# Shaping a nanobody against a DnaA C-terminal domain protein

The target is a Bacteroidales protein containing the C-terminal domain of the chromosomal replication initiator DnaA. The sequence used may be just one domain of it.

Target: MIMINEVSKKTGIPVNDLLGKSRKHEVSCVRQLYYKLLKEKTGFSTAKVAELCSRNHATVLYGIRKVNDMLQIGDKYAVRMWNKIKDLEA

Starting nanobody: QVQLQESGGGLVQAGGSLRLSCAASGNIDNIFVMGWYRQAPGKERELVASILTPRYTYYADSVKGRFTISRDNAKNTVYLQMNSLKPEDTAVYYCAAYDESALASDDPDGESYAYWGQGTQVTVSS

Co-folded model of the target and the binder:
């Protein structure tokens, strides 16, 4: 999985939780930031990101919009986690 | 229960245009993502385009630049404008709508929360 180990290390969210079904706020936020990171660093479509993560494409589309909104309003956790991973390379 | 009614399919010459419509009715308060799939004979159903908002859309590579998805929230209707049609666009086109609660759950089985129309035939002659 592209960059997932580095995301896990930098955010403290285990890989199993990033790929799993946890709906804990911190896990969901980092998982959705991971979708954003993949899309930005690979140029993949939301459908390709969804395929790679074994998710519905609509979930990825919704998740990227959600974290972009959280970053725009300055959500403290989202900004902190994004700043830890935004410079990772594919 | 959500019902989706597609319209606008038909027979068109290559290079021509069609506009598909999909009107949603019923318990639509939680329907946030809508889109179009197509299925040609002997092929798997494929995602063509989807929309959450005008800034959050998806297009399959095979239709980029030719097809445009849009949404009228006041009418609960999604549209697919199909320009520069090719014979390989021939398929049954299906409208789909996704429940926000399924999207928020991040459930891998999210397709079980999707609603589907009955489909509309698009045939592009050479």
């Amino acid at each position: 999985m592209i960059m997932i180990n580095e995301v896990s290390k930098k955010t403290g969210i285990p890989v199993n939780d990033l790929l799993g079904k946890s709906r804990k706020h911190e896990v969901s936020c980092v998982r959705q930031l991971y979708y954003k990171l993949l899309k930005e660093k690979t140029g993949f479509s939301t459908a390709k990101v969804a395929e790679l993560c074994s998710r519905n494409h609509a979930t990825v589309l919704y998740g990227i919009r959600k974290v972009n909104d959280m970053l725009q309003i300055g959500d403290k956790y989202a900004v902190r986690m994004w700043n830890k991973i935004k410079d990772l390379e594919a | 229960q959500v019902q989706l009614q597609e319209s606008g399919g038909g027979l068109v010459q290559a290079g021509g245009s069609l506009r598909l419509s999909c009107a949603a009715s019923g318990n639509i308060d939680n329907i946030f993502v809508m889109g179009w799939y197509r299925q040609a004979p002997g092929k798997e159903r494929e995602l063509v385009a989807s929309i959450l908002t005008p800034r959050y859309t998806y297009y399959a590579d095979s239709v980029k630049g030719r097809f445009t998805i849009s949404r009228d929230n006041a009418k609960n209707t999604v549209y697919l404008q199909m320009n520069s049609l090719k014979p390989e666009d021939t398929a049954v086109y299906y409208c789909a709508a996704y429940d926000e609660s399924a999207l928020a759950s991040d459930d891998p089985d999210g397709e079980s929360y999707a609603y589907w129309g009955q489909g509309t035939q698009v045939t592009v002659s050479s």

The site is largely helical, centred on target H57, A58, L61, Y62 and R65, with loops contributing K21, R23, R55 and N56. Residues are numbered sequentially along each chain, not by an antibody scheme.

All structures and outcomes here come from computation, not from an assay. Each step makes mutations in the incumbent, the best nanobody so far.

## Step 1: S50K + L52I + Y98R

As a result of these mutations, predicted affinity falls sharply. In the incumbent, S50 hydrogen-bonds to target H57, L52 rests on target L61 and R65, and Y98 covers target N56 and A58. The variant cannot be placed reliably. Added positive charge may suit this basic site poorly.

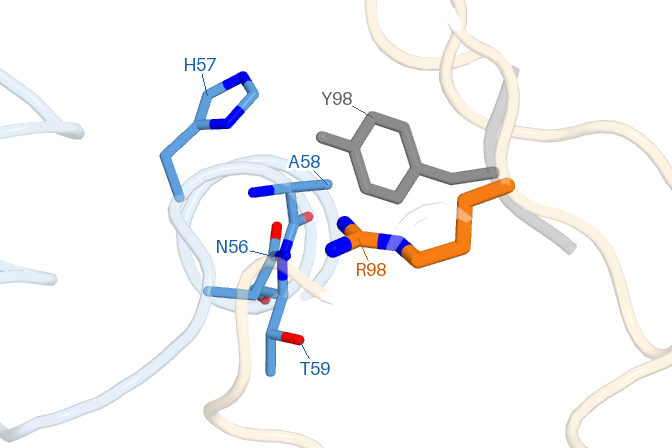
Y98R overlaid on the earlier pose, with the old side chain gray, the new one orange, and target N56, H57, A58 and T59 blue. These views use one predicted model apiece and draw its polar contacts as dashes; only those that persist from model to model count as bonds in the text.

## Step 2: Y56F + T57V + E111F

Against the incumbent, this variant's predicted binding is far worse. Binder Y56 lies along target L61, I64 and R65 and hydrogen-bonds to N68, while binder T57 and E111 are peripheral. Losing the tyrosine hydroxyl may matter, but no dependable complex emerges to show it.

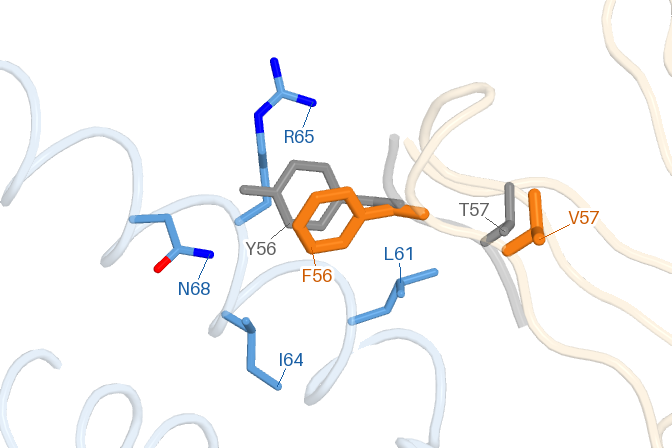
Y56F + T57V beside target L61, I64, R65 and N68.

## Step 3: S50R + L103Y + P108D

The prediction is that this combination greatly weakens binding. Larger residues replace binder S50, at target H57, and binder L103, at target A58 and Y62. An acid replaces the proline against target K21. Crowding is plausible, though the variant's placement is uncertain.

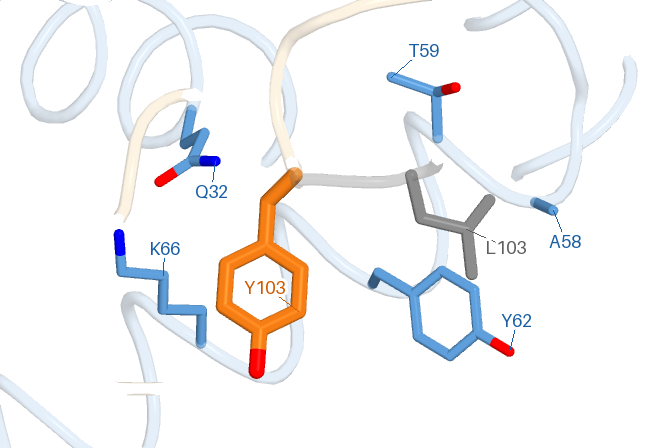
L103Y among target A58, T59 and Y62.

## Step 4: T57I + Y98G + E100K

With these mutations, modelled affinity drops steeply. Glycine removes the ring covering target N56 and A58, and lysine replaces a hydrogen-bond partner of target Y62. Binder T57 only grazes target L61. Without a trustworthy structure, the cause stays open.

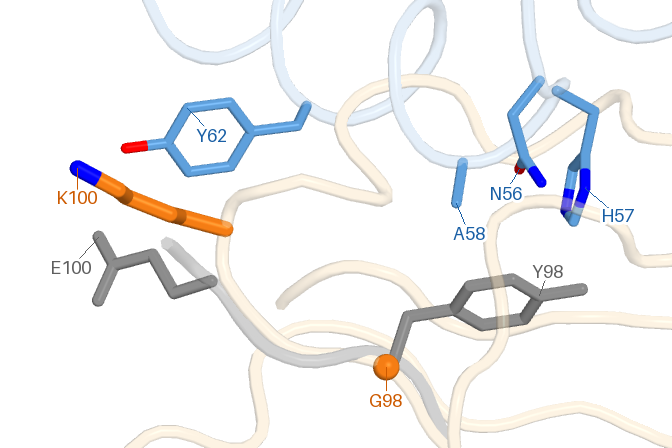
Y98G + E100K overlaid on the earlier pose, near target N56, A58 and Y62.

## Step 5: F32E + E100K

Compared with the incumbent, this variant is predicted to bind better. In CDR1, F32 has no stable partner, whereas E32 lies against target Y62 and forms a salt bridge with R65. Binder K100 gives up the hydrogen bond to target Y62. The new charge pair is the likelier source of the gain, though it is not tested alone. Both mutations carry forward.

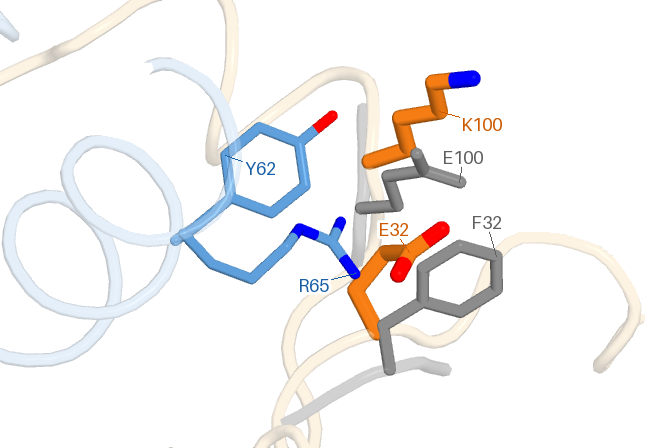
F32E + E100K with target Y62 and R65.

## Step 6: E32F + Y98G

This pair is expected to weaken binding severely. It removes both the acid paired with target R65 and the ring against target N56, H57 and A58. Either loss could explain why no convincing binding mode remains.

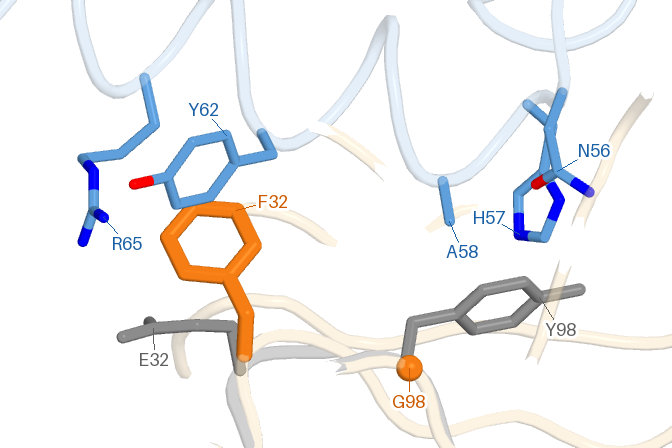
E32F + Y98G overlaid on the earlier pose, near target H57, A58, Y62 and R65.

## Step 7: Y58T + A104D + D106E

As a result of these mutations, predicted affinity increases. Binder T58 trades ring packing at target S45 and A47 for contact with T46 and a hydrogen bond to the A47 backbone. In CDR3, D104 gains a salt bridge to target K66. The longer E106 keeps the bridge to target R31 and reaches S28, but loses the R55 bridge and a hydrogen bond to Y35. Polar groups may be better matched overall, and all three mutations are kept.

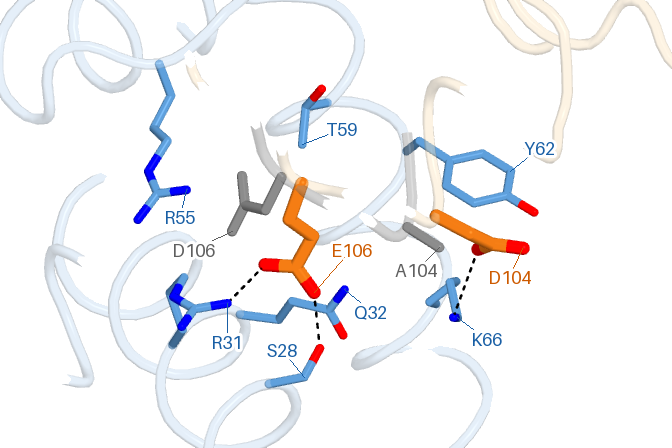
A104D + D106E with target S28, R31, R55 and K66.

## Step 8: V33L + I51K + Y56L

This variant's computed binding is far worse than the incumbent's. Binder L33 touches more of the target helix, but L56 loses the hydrogen bond to target N68 and K51 finds no lasting partner. Binder T58 also lets go of the target A47 backbone. The extra packing apparently cannot compensate.

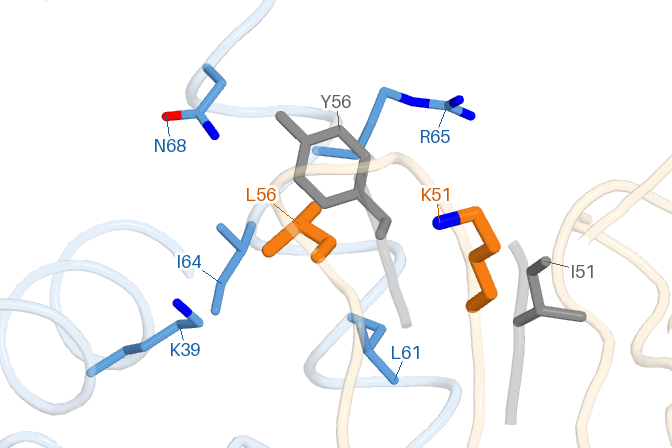
I51K + Y56L with target K39, L61, I64, R65 and N68.

## Step 9: L52G + T58G + Y98H

The prediction is that these mutations weaken binding greatly. The CDR2 glycines give up most contact with target L61, Y62 and R65 and with T46 and A47. Binder H98 retains target A58 but loses N56 and H57. The smaller residues probably leave the interface underfilled.

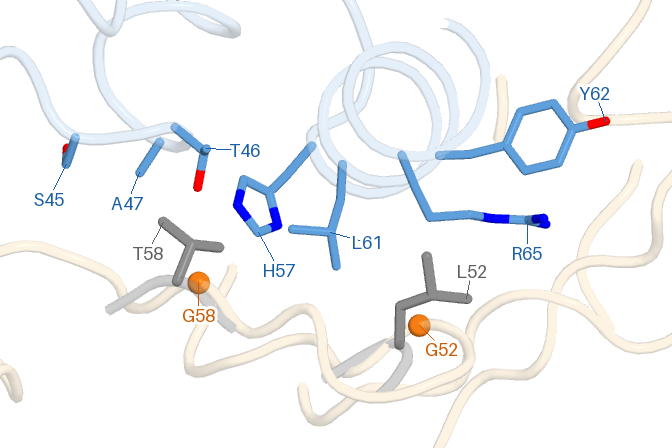
L52G + T58G with target T46, A47, L61, Y62 and R65.

## Step 10: D104Q + S105F + E111Y

Modelled affinity decreases sharply with these CDR3 mutations. Neutral Q104 loses the salt bridge to target K66. It and F105 make backbone hydrogen bonds with target R23, while Y111 reaches target T59 and Y62. Removing two acids near a basic surface may outweigh these additions.

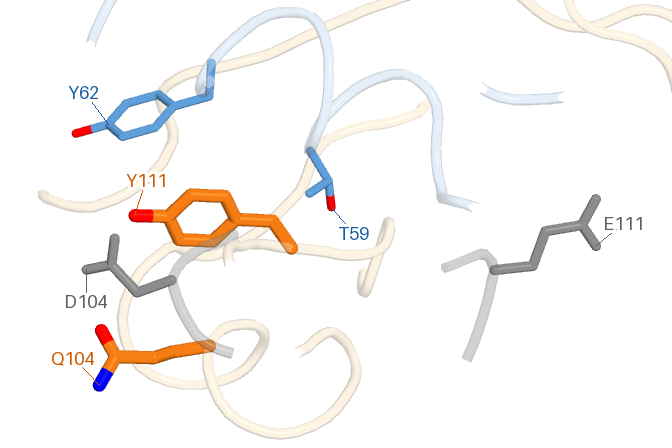
D104Q + E111Y near target T59 and Y62, with the old binder overlaid on the new pose.

## Step 11: T57F + P108D

Set against the incumbent, this variant has better predicted binding. Where binder P108 simply rests on target K21, D108 forms salt bridges with K21 and R55 and hydrogen-bonds to the N56 backbone. Binder F57 stays marginal, so the aspartate probably contributes more. Its appearance in step 3 suggests that companion mutations can mask a useful one. T57F and P108D join the incumbent.

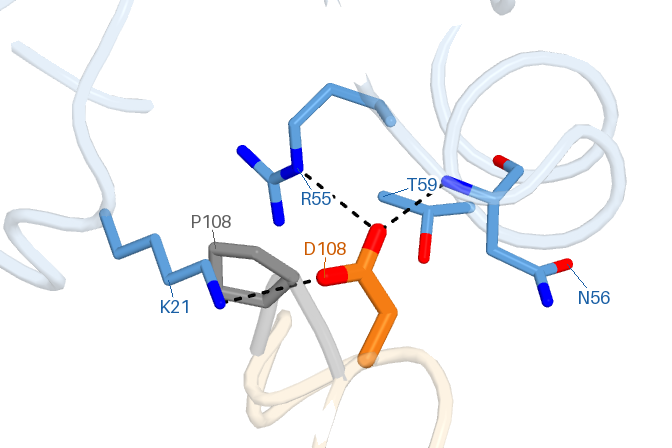
P108D near target K21, R55 and N56, with the old binder overlaid on the new pose.

## Step 12: E32K + E106D

This pair is expected to weaken binding. Binder K32 still touches target Y62 but cannot pair with R65. Binder D106 holds only its hydrogen bond to target S28, losing the bridges to R31 and R55. Aspartate makes those bridges in the starting design, so the length needed seems to depend on context.

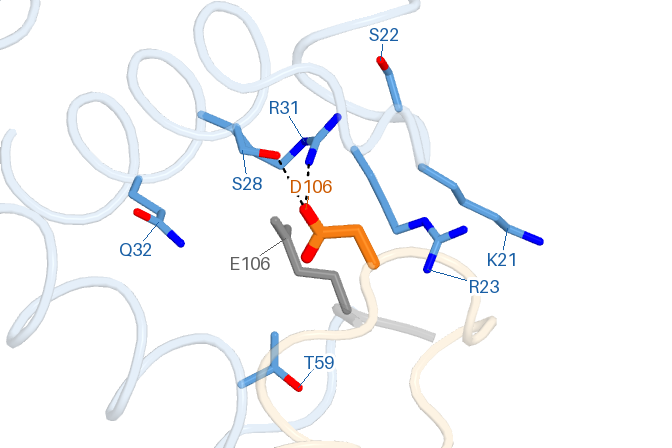
E106D with target S28, R31 and T59.

## Step 13: L103D + E106D

Predicted affinity falls steeply after these mutations. Binder D103 keeps target Y62 but loses the leucine's contact with A58, and binder D106 has no persistent partner. Extra negative charge is apparently no substitute for nonpolar packing and a well-placed acid.

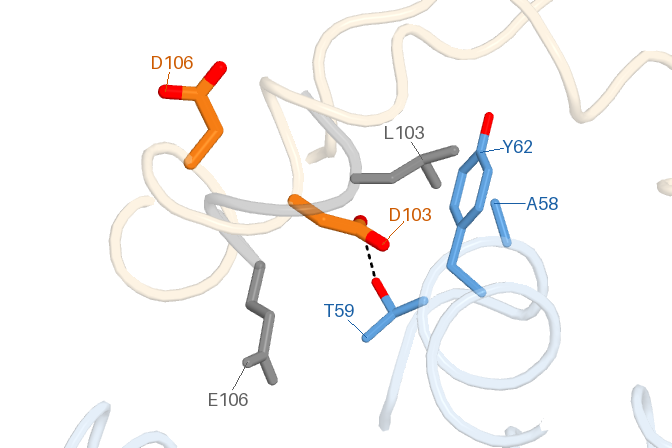
L103D + E106D near target A58, T59 and Y62, with the old binder overlaid on the new pose.

## Step 14: I51G + Y98R + D104E

This variant is computed to bind far worse than the incumbent. Arginine replaces the ring on target H57 and A58, the acid at target Y62 and K66 lengthens, and glycine at peripheral binder position 51 may loosen CDR2. The complex is too uncertain to separate these effects.

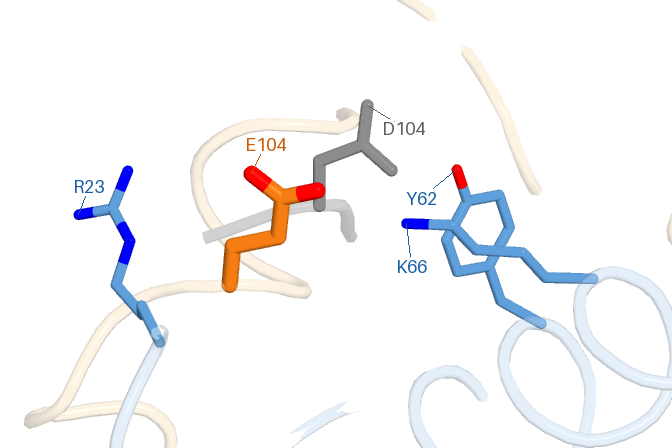
D104E with target R23, Y62 and K66.

## Step 15: S50D + Y59F + D108T

The expectation is that these mutations greatly weaken binding. Binder D50 preserves the contacts with target H57, and binder position 59 hardly participates before or after. The clearest loss is at binder T108, which cannot make the salt bridges to target K21 and R55.

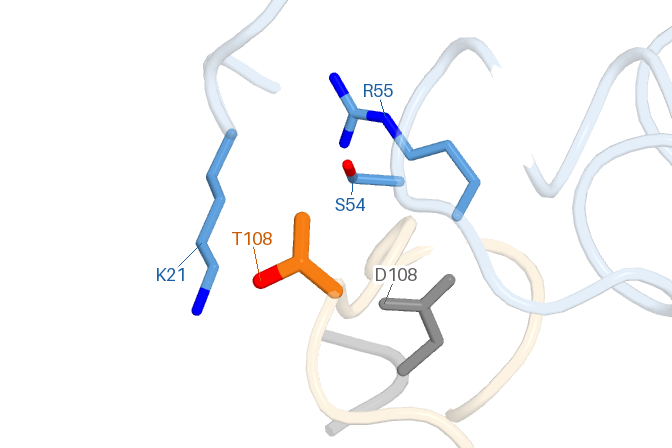
D108T near target K21, S54 and R55, with the old binder overlaid on the new pose.

## Step 16: V33N + T58P

As a result of this pair, modelled affinity drops sharply. Asparagine puts a polar group where valine meets target A58. Proline lacks both threonine's hydroxyl and its backbone NH, which may break the hydrogen bond to target A47. No reliable structure confirms either idea.

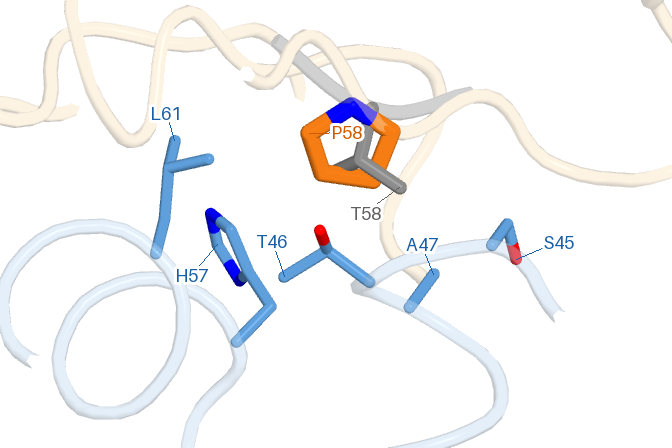
T58P overlaid on the earlier pose, near target S45, T46 and A47.

## Step 17: F57T + T58Y + D108P

Predicted binding for these reversions is worse than the incumbent's. Binder Y58 and P108 still pack against the target, but without the hydrogen bond to target A47 or the salt bridges to K21 and R55. Binder position 57 remains marginal. Packing alone seems less effective here.

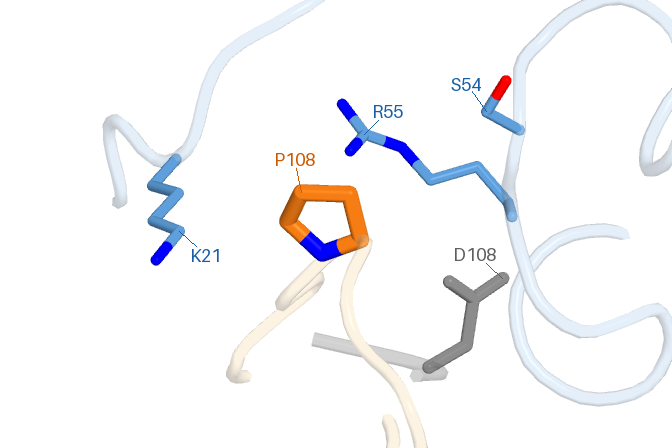
D108P near target K21, S54 and R55, with the old binder overlaid on the new pose.

## Step 18: V33L + I51M + S105W

The prediction is that this combination weakens binding severely. Binder L33 adds contact with target Y62, while M51 and W105 engage little or not at all. Binder E32 leaves target Y62, and framework Y37 leaves target H57. Added bulk may shift the fit, although the contacts do not clearly explain so large a drop.

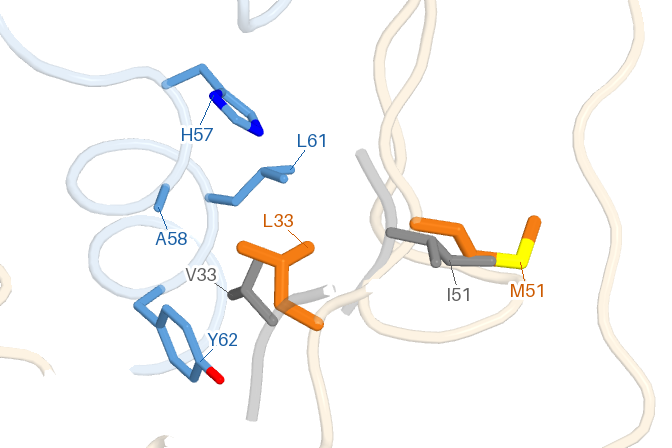
V33L + I51M with target H57, A58, L61 and Y62.

## What this target wants

The best design is the incumbent from step 11, carrying F32E + T57F + Y58T + E100K + A104D + D106E + P108D. It is predicted to bind far better than the start, and its interface is modelled with confidence.

Final nanobody: QVQLQESGGGLVQAGGSLRLSCAASGNIDNIEVMGWYRQAPGKERELVASILTPRYFTYADSVKGRFTISRDNAKNTVYLQMNSLKPEDTAVYYCAAYDKSALDSEDDDGESYAYWGQGTQVTVSS

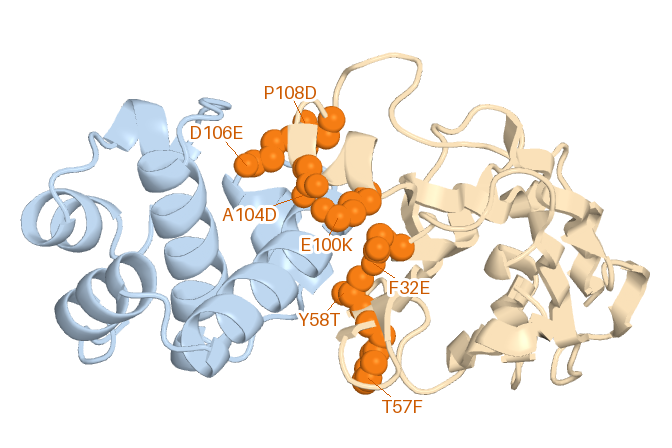
The final complex, with the target pale blue, the binder pale orange and side chains that differ from the start as orange spheres.

The predictions favor acids placed against the target's basic residues: binder E32 at target R65, D104 at K66, E106 at R31 and R55, and D108 at K21 and R55.

Along the target helix from H57 to N68, they favor retaining nonpolar binder V33, L52 and L103 and the tyrosines Y56 and Y98. Binder Y37, L47 and the small S50 surround target H57, while binder T58 hydrogen-bonds to the target A47 backbone. Binder F57 and K100 have no clear interface role.

The predictions disfavor combinations that remove those acids, shorten E106, enlarge V33, put basic residues at binder positions 50 or 98, or strip packing side chains down to glycine. Because the mutations come in groups, each single-position preference remains an inference.